The starting design is a nanobody modelled against a zinc finger CGNR domain-containing protein from Actinomycetota. It lies across a target helix and several nearby loops, using its CDRs and part of its framework.

Target sequence: MNTEATPPGAVSPEEARFNFRSGRLSLAFVATVGERWRGNHERLRTPADLARWYREAGLLDEPVAVTPAGLAEARTVREAVHRIAWSVIDGRRAAPSDEAVLNAAAEAPPLVPVLRSGARTLRPPARGGQRAALSTVARDAIELFAGAEAGRIRACASPECALLFVDTSRPGRRRWCSSDACGGRDRAAAYRRRRAARTQR

Starting nanobody: QVQLQESGGGLVQPGGSLRLSCAASGSISGGSLMGWYRQAPGKQREPVAISTRGGNTDYAEPVKGRFTISRDNAQNKVYLQMNSLKPEDTAVYYCWLGDALLNLNSWGQGTQVTVSS

This is the structural model for those sequences.
């Protein structure tokens, strides 16, 4: 009996790849769900996925166990950040419940900046590495939404993308996120469509 | 489910103007973009203009300064005012809606714009 088949729920390396091209830590966190125009391509499927994101985001150097509860909390905060970002894009007030979720996450002590040989690194406080990482992300969101870049938050209009990013270009020059990030996502989506079409023949 | 209905296409001479309209039916959240794409014969569908509910807009370079998108949030309609039309603007124009909070990605059936002398 051949058991080499891909496990249920497996994703390609490109579909699992995190996108950090949004220009802010908190928007990169929102980008852990892709293709929001079509449905939600969840990249934080397990606690290990979130631990990997924290590491790739430069937030945790050492392995810190992410619990199922920590994953659920992180997803809740991520979706609150996503909804607030859209309120900002629309020129509307954010829902108080979303602000409360964000503010509650930000109350935990954040990661501690450490200067090492002229470079900044981050370390957890004495306890709560995963909560400190989430608080650091939440605090970035607060600074983004309350700061000068709030008016430059954009959504990629590509039907297969929906990435939120900070547009640092001149107005009118940028309709998509970066070509590399959006182009890679488009290629993965096109690959999936080609495979689906071949399977249906 | 959201359905989109375009109108306002037609035949026009170079230098002329047209105004396209698109009405969305169904539920739409605050996390939506509405806009226009076009597809000329033998070419891929390409973006033309988009608008947020808050009135932020973006345009493709070939239409900048000639086309204006506007949006009526109360009626969930989007318009494309096309001025100084050129033969290369000839295409089927599609209304598009994306809603990131309701996970919607919807296209209209298209309206033909033909710019010919």
């Amino acid at each position: 009996m051949n058991t080499e088949a891909t496990p249920p729920g497996a994703v390609s390396p490109e579909e699992a790849r995190f996108n950090f091209r949004s220009g802010r830590l908190s928007l990169a966190f929102v980008a852990t769900v892709g293709e929001r125009w079509r449905g939600n391509h969840e990249r934080l499927r397990t606690p290990a996925d979130l631990a990997r994101w924290y590491r790739e985001a430069g937030l945790l150097d050492e392995p810190v166990a992410v619990t199922p509860a920590g994953l659920a909390e992180a997803r809740t905060v991520r979706e609150a950040v996503h909804r607030i970002a859209w309120s900002v894009i629309d020129g509307r007030r954010a829902a108080p419940s979303d602000e409360a979720v964000l503010n509650a996450a930000a109350e935990a002590p954040p990661l501690v900046p450490v200067l090492r040989s002229g470079a900044r690194t981050l370390r957890p406080p004495a306890r709560g590495g995963q909560r400190a990482a989430l608080s650091t992300v939440a605090r970035d969101a607060i600074e983004l939404f309350a700061g000068a870049e709030a008016g430059r938050i954009r959504a990629c209009a590509s039907p297969e993308c929906a990435l939120l990013f900070v547009d640092t270009s001149r107005p009118g020059r940028r309709r998509w996120c970066s070509s590399d990030a959006c182009g890679g996502r488009d290629r993965a989506a096109a690959y999936r469509r080609r495979r689906a079409a071949r399977t249906q023949r | 489910q959201v359905q989109l209905q375009e109108s306002g296409g037609g035949l026009v001479q170079p230098g002329g103007s047209l105004r396209l309209s698109c009405a969305a039916s169904g539920s739409i959240s605050g996390g939506s973009l509405m806009g226009w794409y076009r597809q000329a014969p033998g070419k891929q569908r390409e973006p033309v203009a988009i608008s947020t509910r808050g009135g932020n807009t973006d345009y493709a370079e070939p239409v900048k300064g000639r086309f204006t998108i506007s949006r009526d949030n109360a009626q969930n309609k989007v318009y494309l005012q096309m001025n100084s039309l050129k033969p290369e603007d000839t295409a089927v124009y599609y209304c598009w809606l994306g809603d990131a909070l309701l996970n919607l990605n919807s296209w209209g059936q298209g309206t033909q714009v033909t710019v010919s002398s």

Residues are numbered sequentially along each chain, not by an antibody scheme. All structures and outcomes here are computed, and none has been measured in the lab.

CDR3 runs along the target loop from R36 to N40, where the nanobody's L104 and N105 make backbone hydrogen bonds with target W37. L33 in CDR1 sits against the target's W37, W86 and A157, while framework residues reach its A157, P159 and W176. Each round changes the best design so far, called the parent.

## Round 1: N105V

The verdict on N105V is reduced predicted binding. Besides its backbone bond, the parent's N105 rests against target W37 and R38 and hydrogen-bonds to the backbone of P159. Valine is branched and nonpolar, which may suit this backbone-lined spot poorly, though the variant has no reliable pose to confirm it.

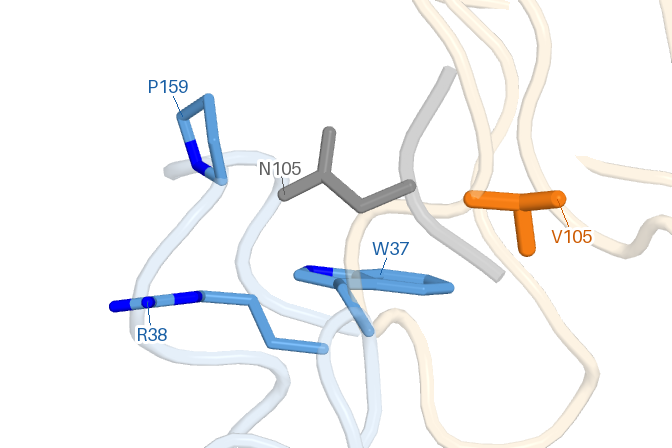
N105V laid onto the parent's pose near target W37, R38 and P159, with the old side chain gray, the new one orange and target residues blue. Only one of the repeated predictions is pictured each time, with dashes for its possible hydrogen bonds; the description keeps to bonds found in a majority of the models.

## Round 2: N105P

With N105P, affinity for the target will probably decrease. Proline has no backbone NH and restricts the chain's shape, a plausible problem where nanobody and target pair backbone to backbone. The model cannot place this variant with confidence.

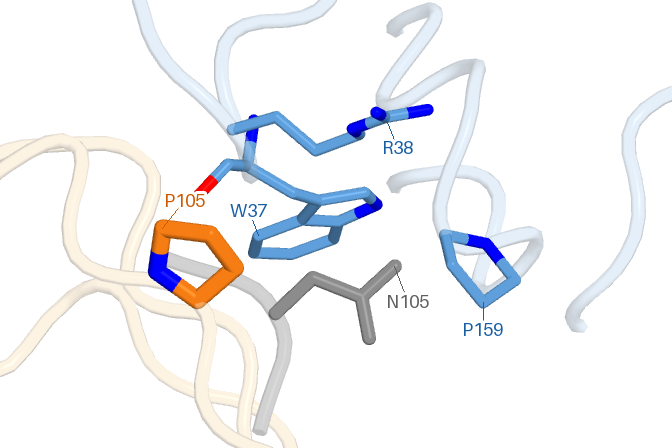
N105P beside target W37, R38 and P159.

## Round 3: G31M/D99I

The thing to know about G31M/D99I is that it greatly weakens the predicted interaction. In the parent, G31 in CDR1 grazes target W37, W86 and D90, and D99 in CDR3 grazes R36 and W37. Larger hydrophobic side chains might crowd these edges, but no dependable pose emerges, and neither change can be blamed alone.

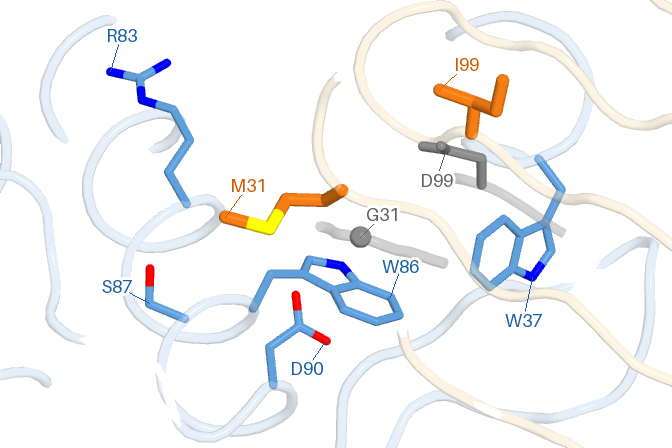
G31M/D99I with target W37, R83, W86, S87 and D90.

## Round 4: G54Y

The verdict on G54Y is sharply reduced binding in the model. G54 in CDR2 lies just within reach of target D90, at the end of the helix. The variant's placement is uncertain, but the turn may need glycine's flexibility or lack room for a ring.

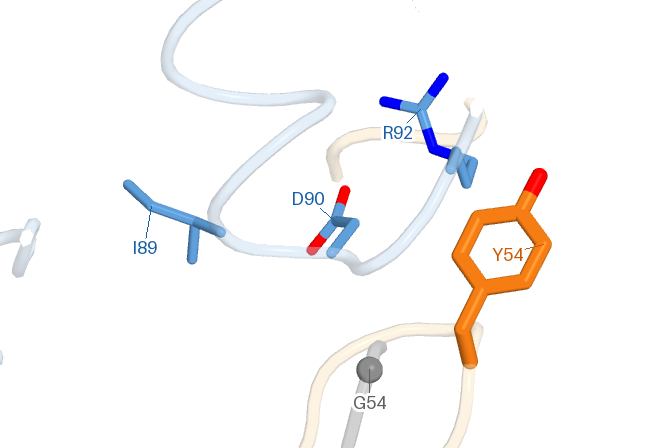
G54Y near target I89, D90 and R92.

## Round 5: Y59D/A100E

With Y59D/A100E, expect affinity to fall steeply. Y59 in CDR2 has no consistent target contact, whereas A100 in CDR3 nestles against target W37 and W86. Putting a charge against those rings could be costly, although the paired changes and the lack of a trustworthy pose leave the cause open.

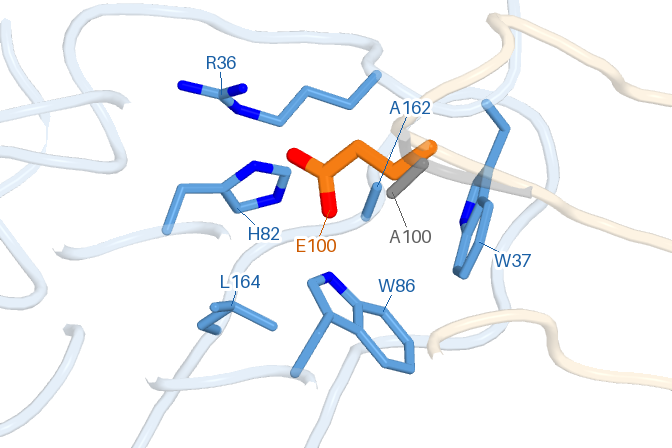
A100E laid onto the parent's pose, among target R36, W37, H82, W86, A162 and L164.

## Round 6: N105S

The thing to know about N105S is that it strengthens the predicted interaction. Serine gives up asparagine's contacts with target R38 and P159, but keeps the backbone pairing and packing with W37 and adds another hydrogen bond to that residue's backbone. A small polar side chain seems to fit better than valine or proline. This design becomes the parent.

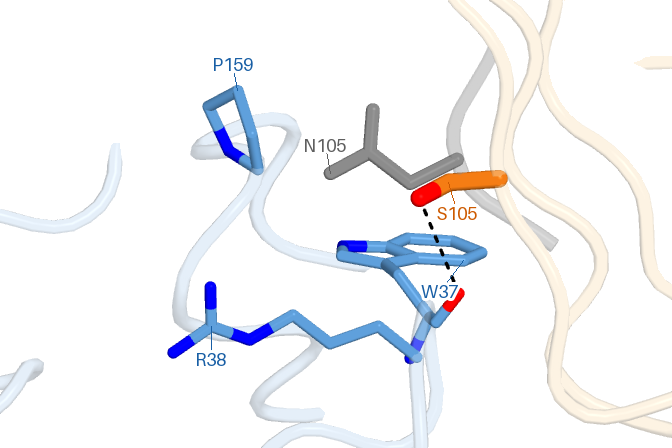
N105S next to target W37, R38 and P159.

## Round 7: L101R

The verdict on L101R is much poorer predicted binding. The parent's L101, in CDR3, leans on R83 and W86 of the target helix. Arginine would trade that hydrophobic contact for a positive charge beside R83, a possible reason the model finds no convincing pose.

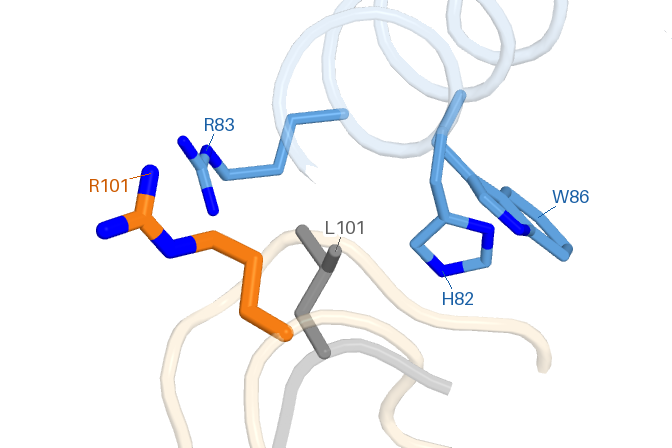
L101R by target H82, R83 and W86.

## Round 8: Y59R/G98R

With Y59R/G98R, affinity will probably drop a long way. The parent's Y59 only brushes target W176, and G98 in CDR3 brushes W37. Two long cations may be hard to accommodate on this arginine-rich target, but the pose is unresolved and their effects cannot be separated.

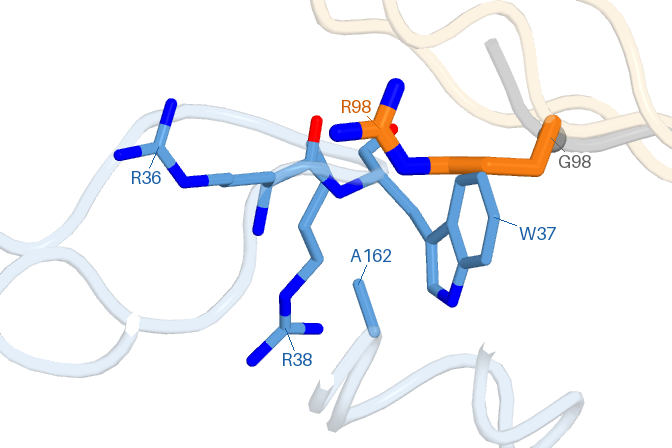
G98R laid onto the parent's pose, near target R36, W37, R38 and A162.

## Round 9: D99G/N103D

The thing to know about D99G/N103D is that it severely weakens the modelled interaction. The nanobody's D99 makes only glancing contact, while N103 touches and hydrogen-bonds to target N40. Aspartate loses the amide's hydrogen-bond donor, and glycine may loosen CDR3. Either could matter, and there is no credible pose to decide between them.

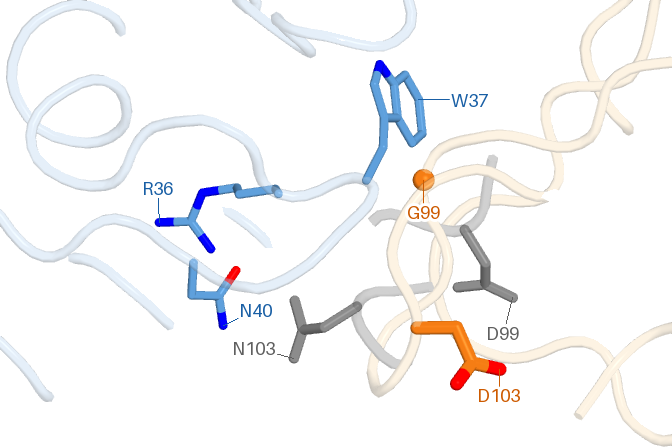
D99G/N103D laid onto the parent's pose, with target R36, W37 and N40.

## Round 10: L33Y/D99N

The verdict on L33Y/D99N is greatly improved predicted binding. Y33 retains leucine's contacts with target W37, W86 and A157, and also reaches A155, packing against it and hydrogen-bonding to its backbone. N99 skims target R36 and W37 just as aspartate did.

Elsewhere, the backbone of the nanobody's G31 gains a hydrogen bond to target D90 and A100 settles against target R36, while S105 loses its extra bond to W37. Tyrosine, with a ring for packing and a hydroxyl for the strand, offers the more visible explanation, but neither change is tested alone. Both carry forward.

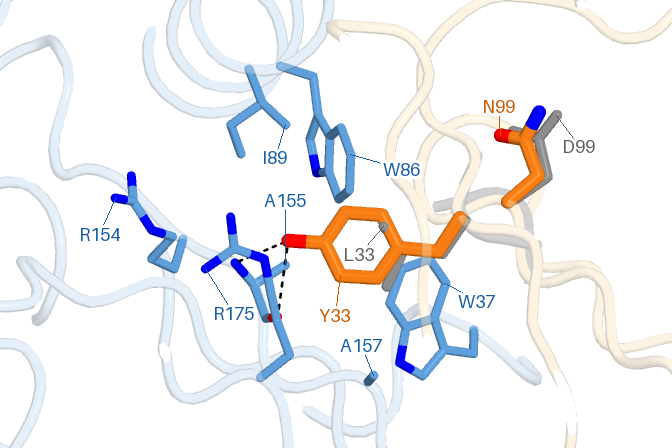
L33Y/D99N with target W37, W86, I89, R154, A155, A157 and R175.

## Round 11: T52W

With T52W, a large decrease in affinity is expected. T52 in CDR2 lightly touches target I89. Tryptophan may simply be too big for the space, though the model offers no firm pose to inspect.

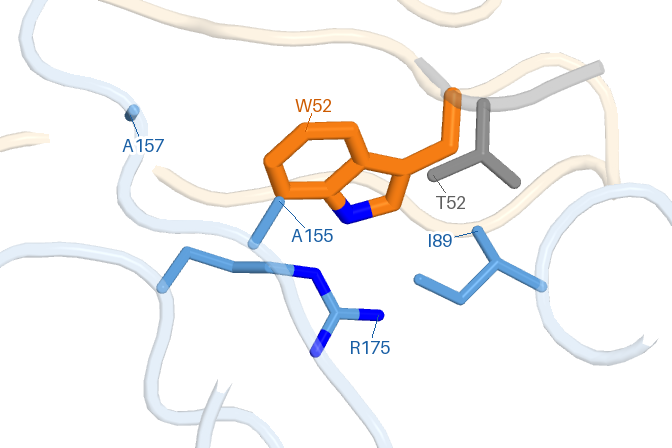
T52W near target I89, A155, A157 and R175.

## Round 12: L101N/S105E

The thing to know about L101N/S105E is that it markedly weakens the predicted interaction. The pair removes the leucine lying on target R83 and W86 and puts a longer, charged side chain where serine meets target W37. Both look unfavorable given earlier rounds, but the variant does not dock reliably and their shares are unknown.

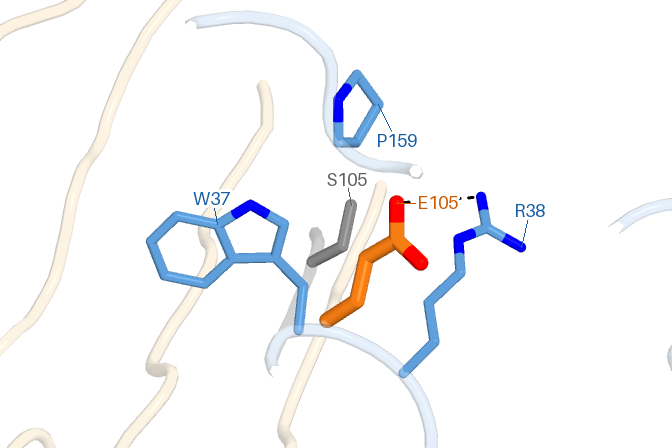
S105E beside target W37, R38 and P159.

## Round 13: G54W

The verdict on G54W is far weaker computed binding. The parent's glycine sits at the fringe of target I89 and D90. As with tyrosine, no clear pose results, reinforcing the inference that this turn has little tolerance for large rings.

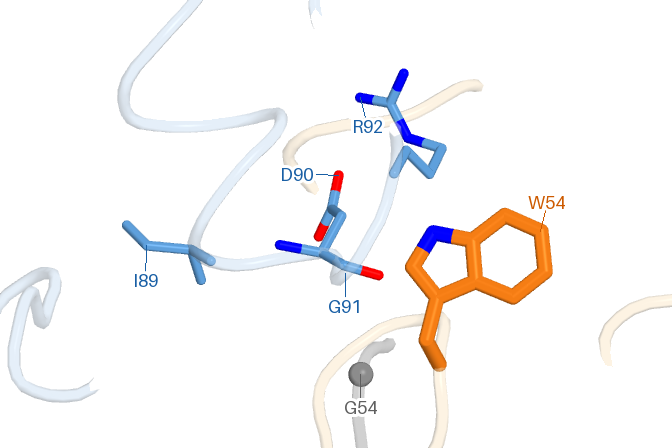
G54W by target I89, D90, G91 and R92.

## Round 14: N103S

With N103S, affinity will probably stay about where it is. Serine keeps the hydrogen bond to target N40 but drops asparagine's bond to the R36 backbone and its contact with G39, suggesting those two are dispensable. The parent keeps N103.

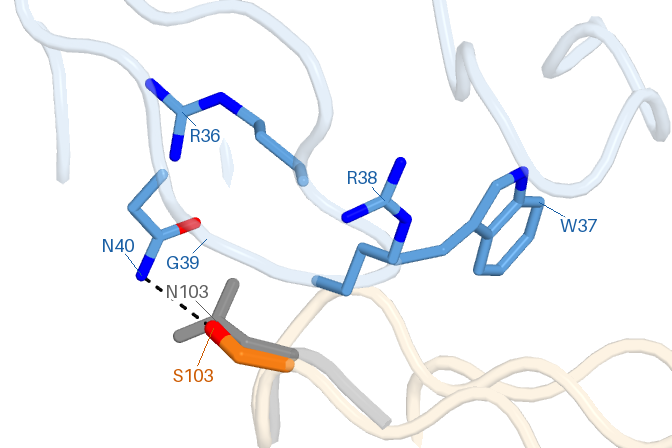
N103S along target R36, W37, R38, G39 and N40.

## Round 15: N56R

The thing to know about N56R is that it strengthens the modelled interaction. N56 in CDR2 has no lasting target contact, while arginine reaches out to lie against target R154. That also brings it near the positive charges of R154 and R174, and the nanobody's D58 loses a hydrogen bond to the target's R175 backbone. The added packing may outweigh these costs, but the contacts do not fully explain the gain. R56 joins the parent.

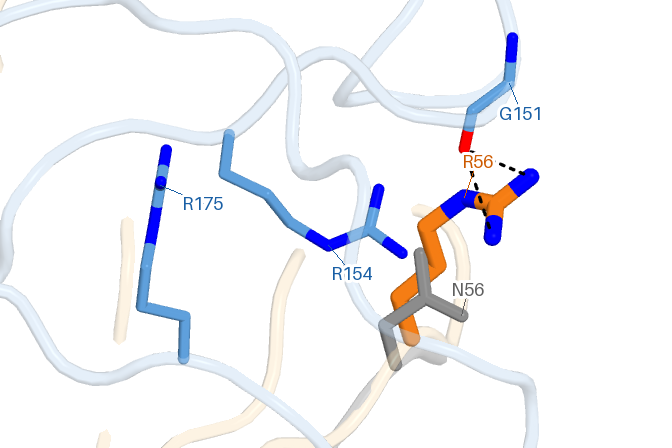
N56R with target G151, R154 and R175.

## Round 16: T52W

The verdict on T52W, this time alongside R56, is heavily reduced predicted binding. The parent's threonine rests on target I89, whereas tryptophan lies against W86 and A155. The nanobody's Y33 loses its hydrogen bond to A155 and its packing on A155 and A157, so the new ring appears to displace it. The nanobody's R53 also ends up near the like charge of target R92, and a new contact between S105 and target R38 evidently does not compensate.

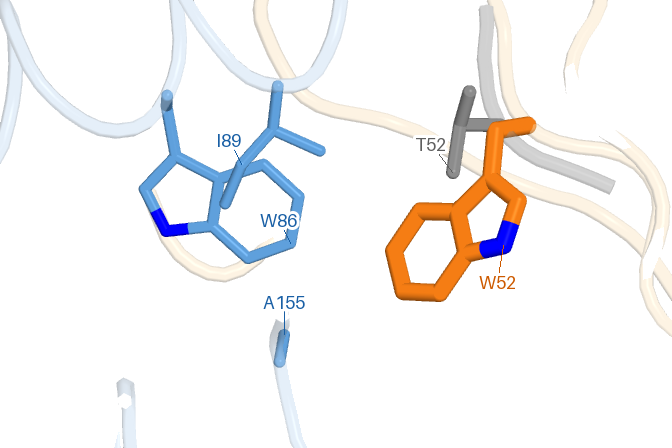
T52W among target W86, I89 and A155.

## The final design

The best design is the one from round 15, carrying L33Y/N56R/D99N/N105S. Its interface is modelled with confidence, and it is predicted to bind far better than the start.

Final nanobody: QVQLQESGGGLVQPGGSLRLSCAASGSISGGSYMGWYRQAPGKQREPVAISTRGGRTDYAEPVKGRFTISRDNAQNKVYLQMNSLKPEDTAVYYCWLGNALLNLSSWGQGTQVTVSS

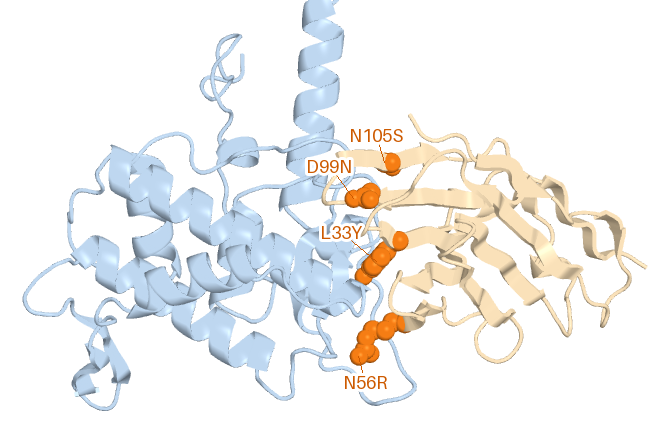
The final complex, with the target pale blue, the nanobody pale orange and side chains that differ from the start as orange spheres.

## What this target wants

The predictions favor a binder that covers the target's W37 and W86 and the stretch from A155 to P159. On the nanobody, that means aromatic Y33 with its bond to the A155 backbone, W96 against W37, A157 and P159, small A100, and hydrophobic L101 on the helix. Framework Y37, P47 and W107 extend the contact.

Along the target's R36 to N40 loop, they favor backbone pairing through nanobody positions 104 and 105, a small polar serine at 105, and asparagine or serine at 103 to bond with N40. Near target I89 and D90, they favor compact residues: the nanobody's G31 and G54 bond to D90 through their backbones, and T52 sits on I89. At the edge, R56 lies on target R154 and D58 forms a salt bridge with target R174, so nearby like charge need not rule out a change.

The predictions argue against large aromatics at nanobody positions 52 and 54, arginine at 101, and valine or proline at 105. Bulk at 31 or 98 and acids at 100, 103 or 105 also deserve caution, though each appears only as half of a pair.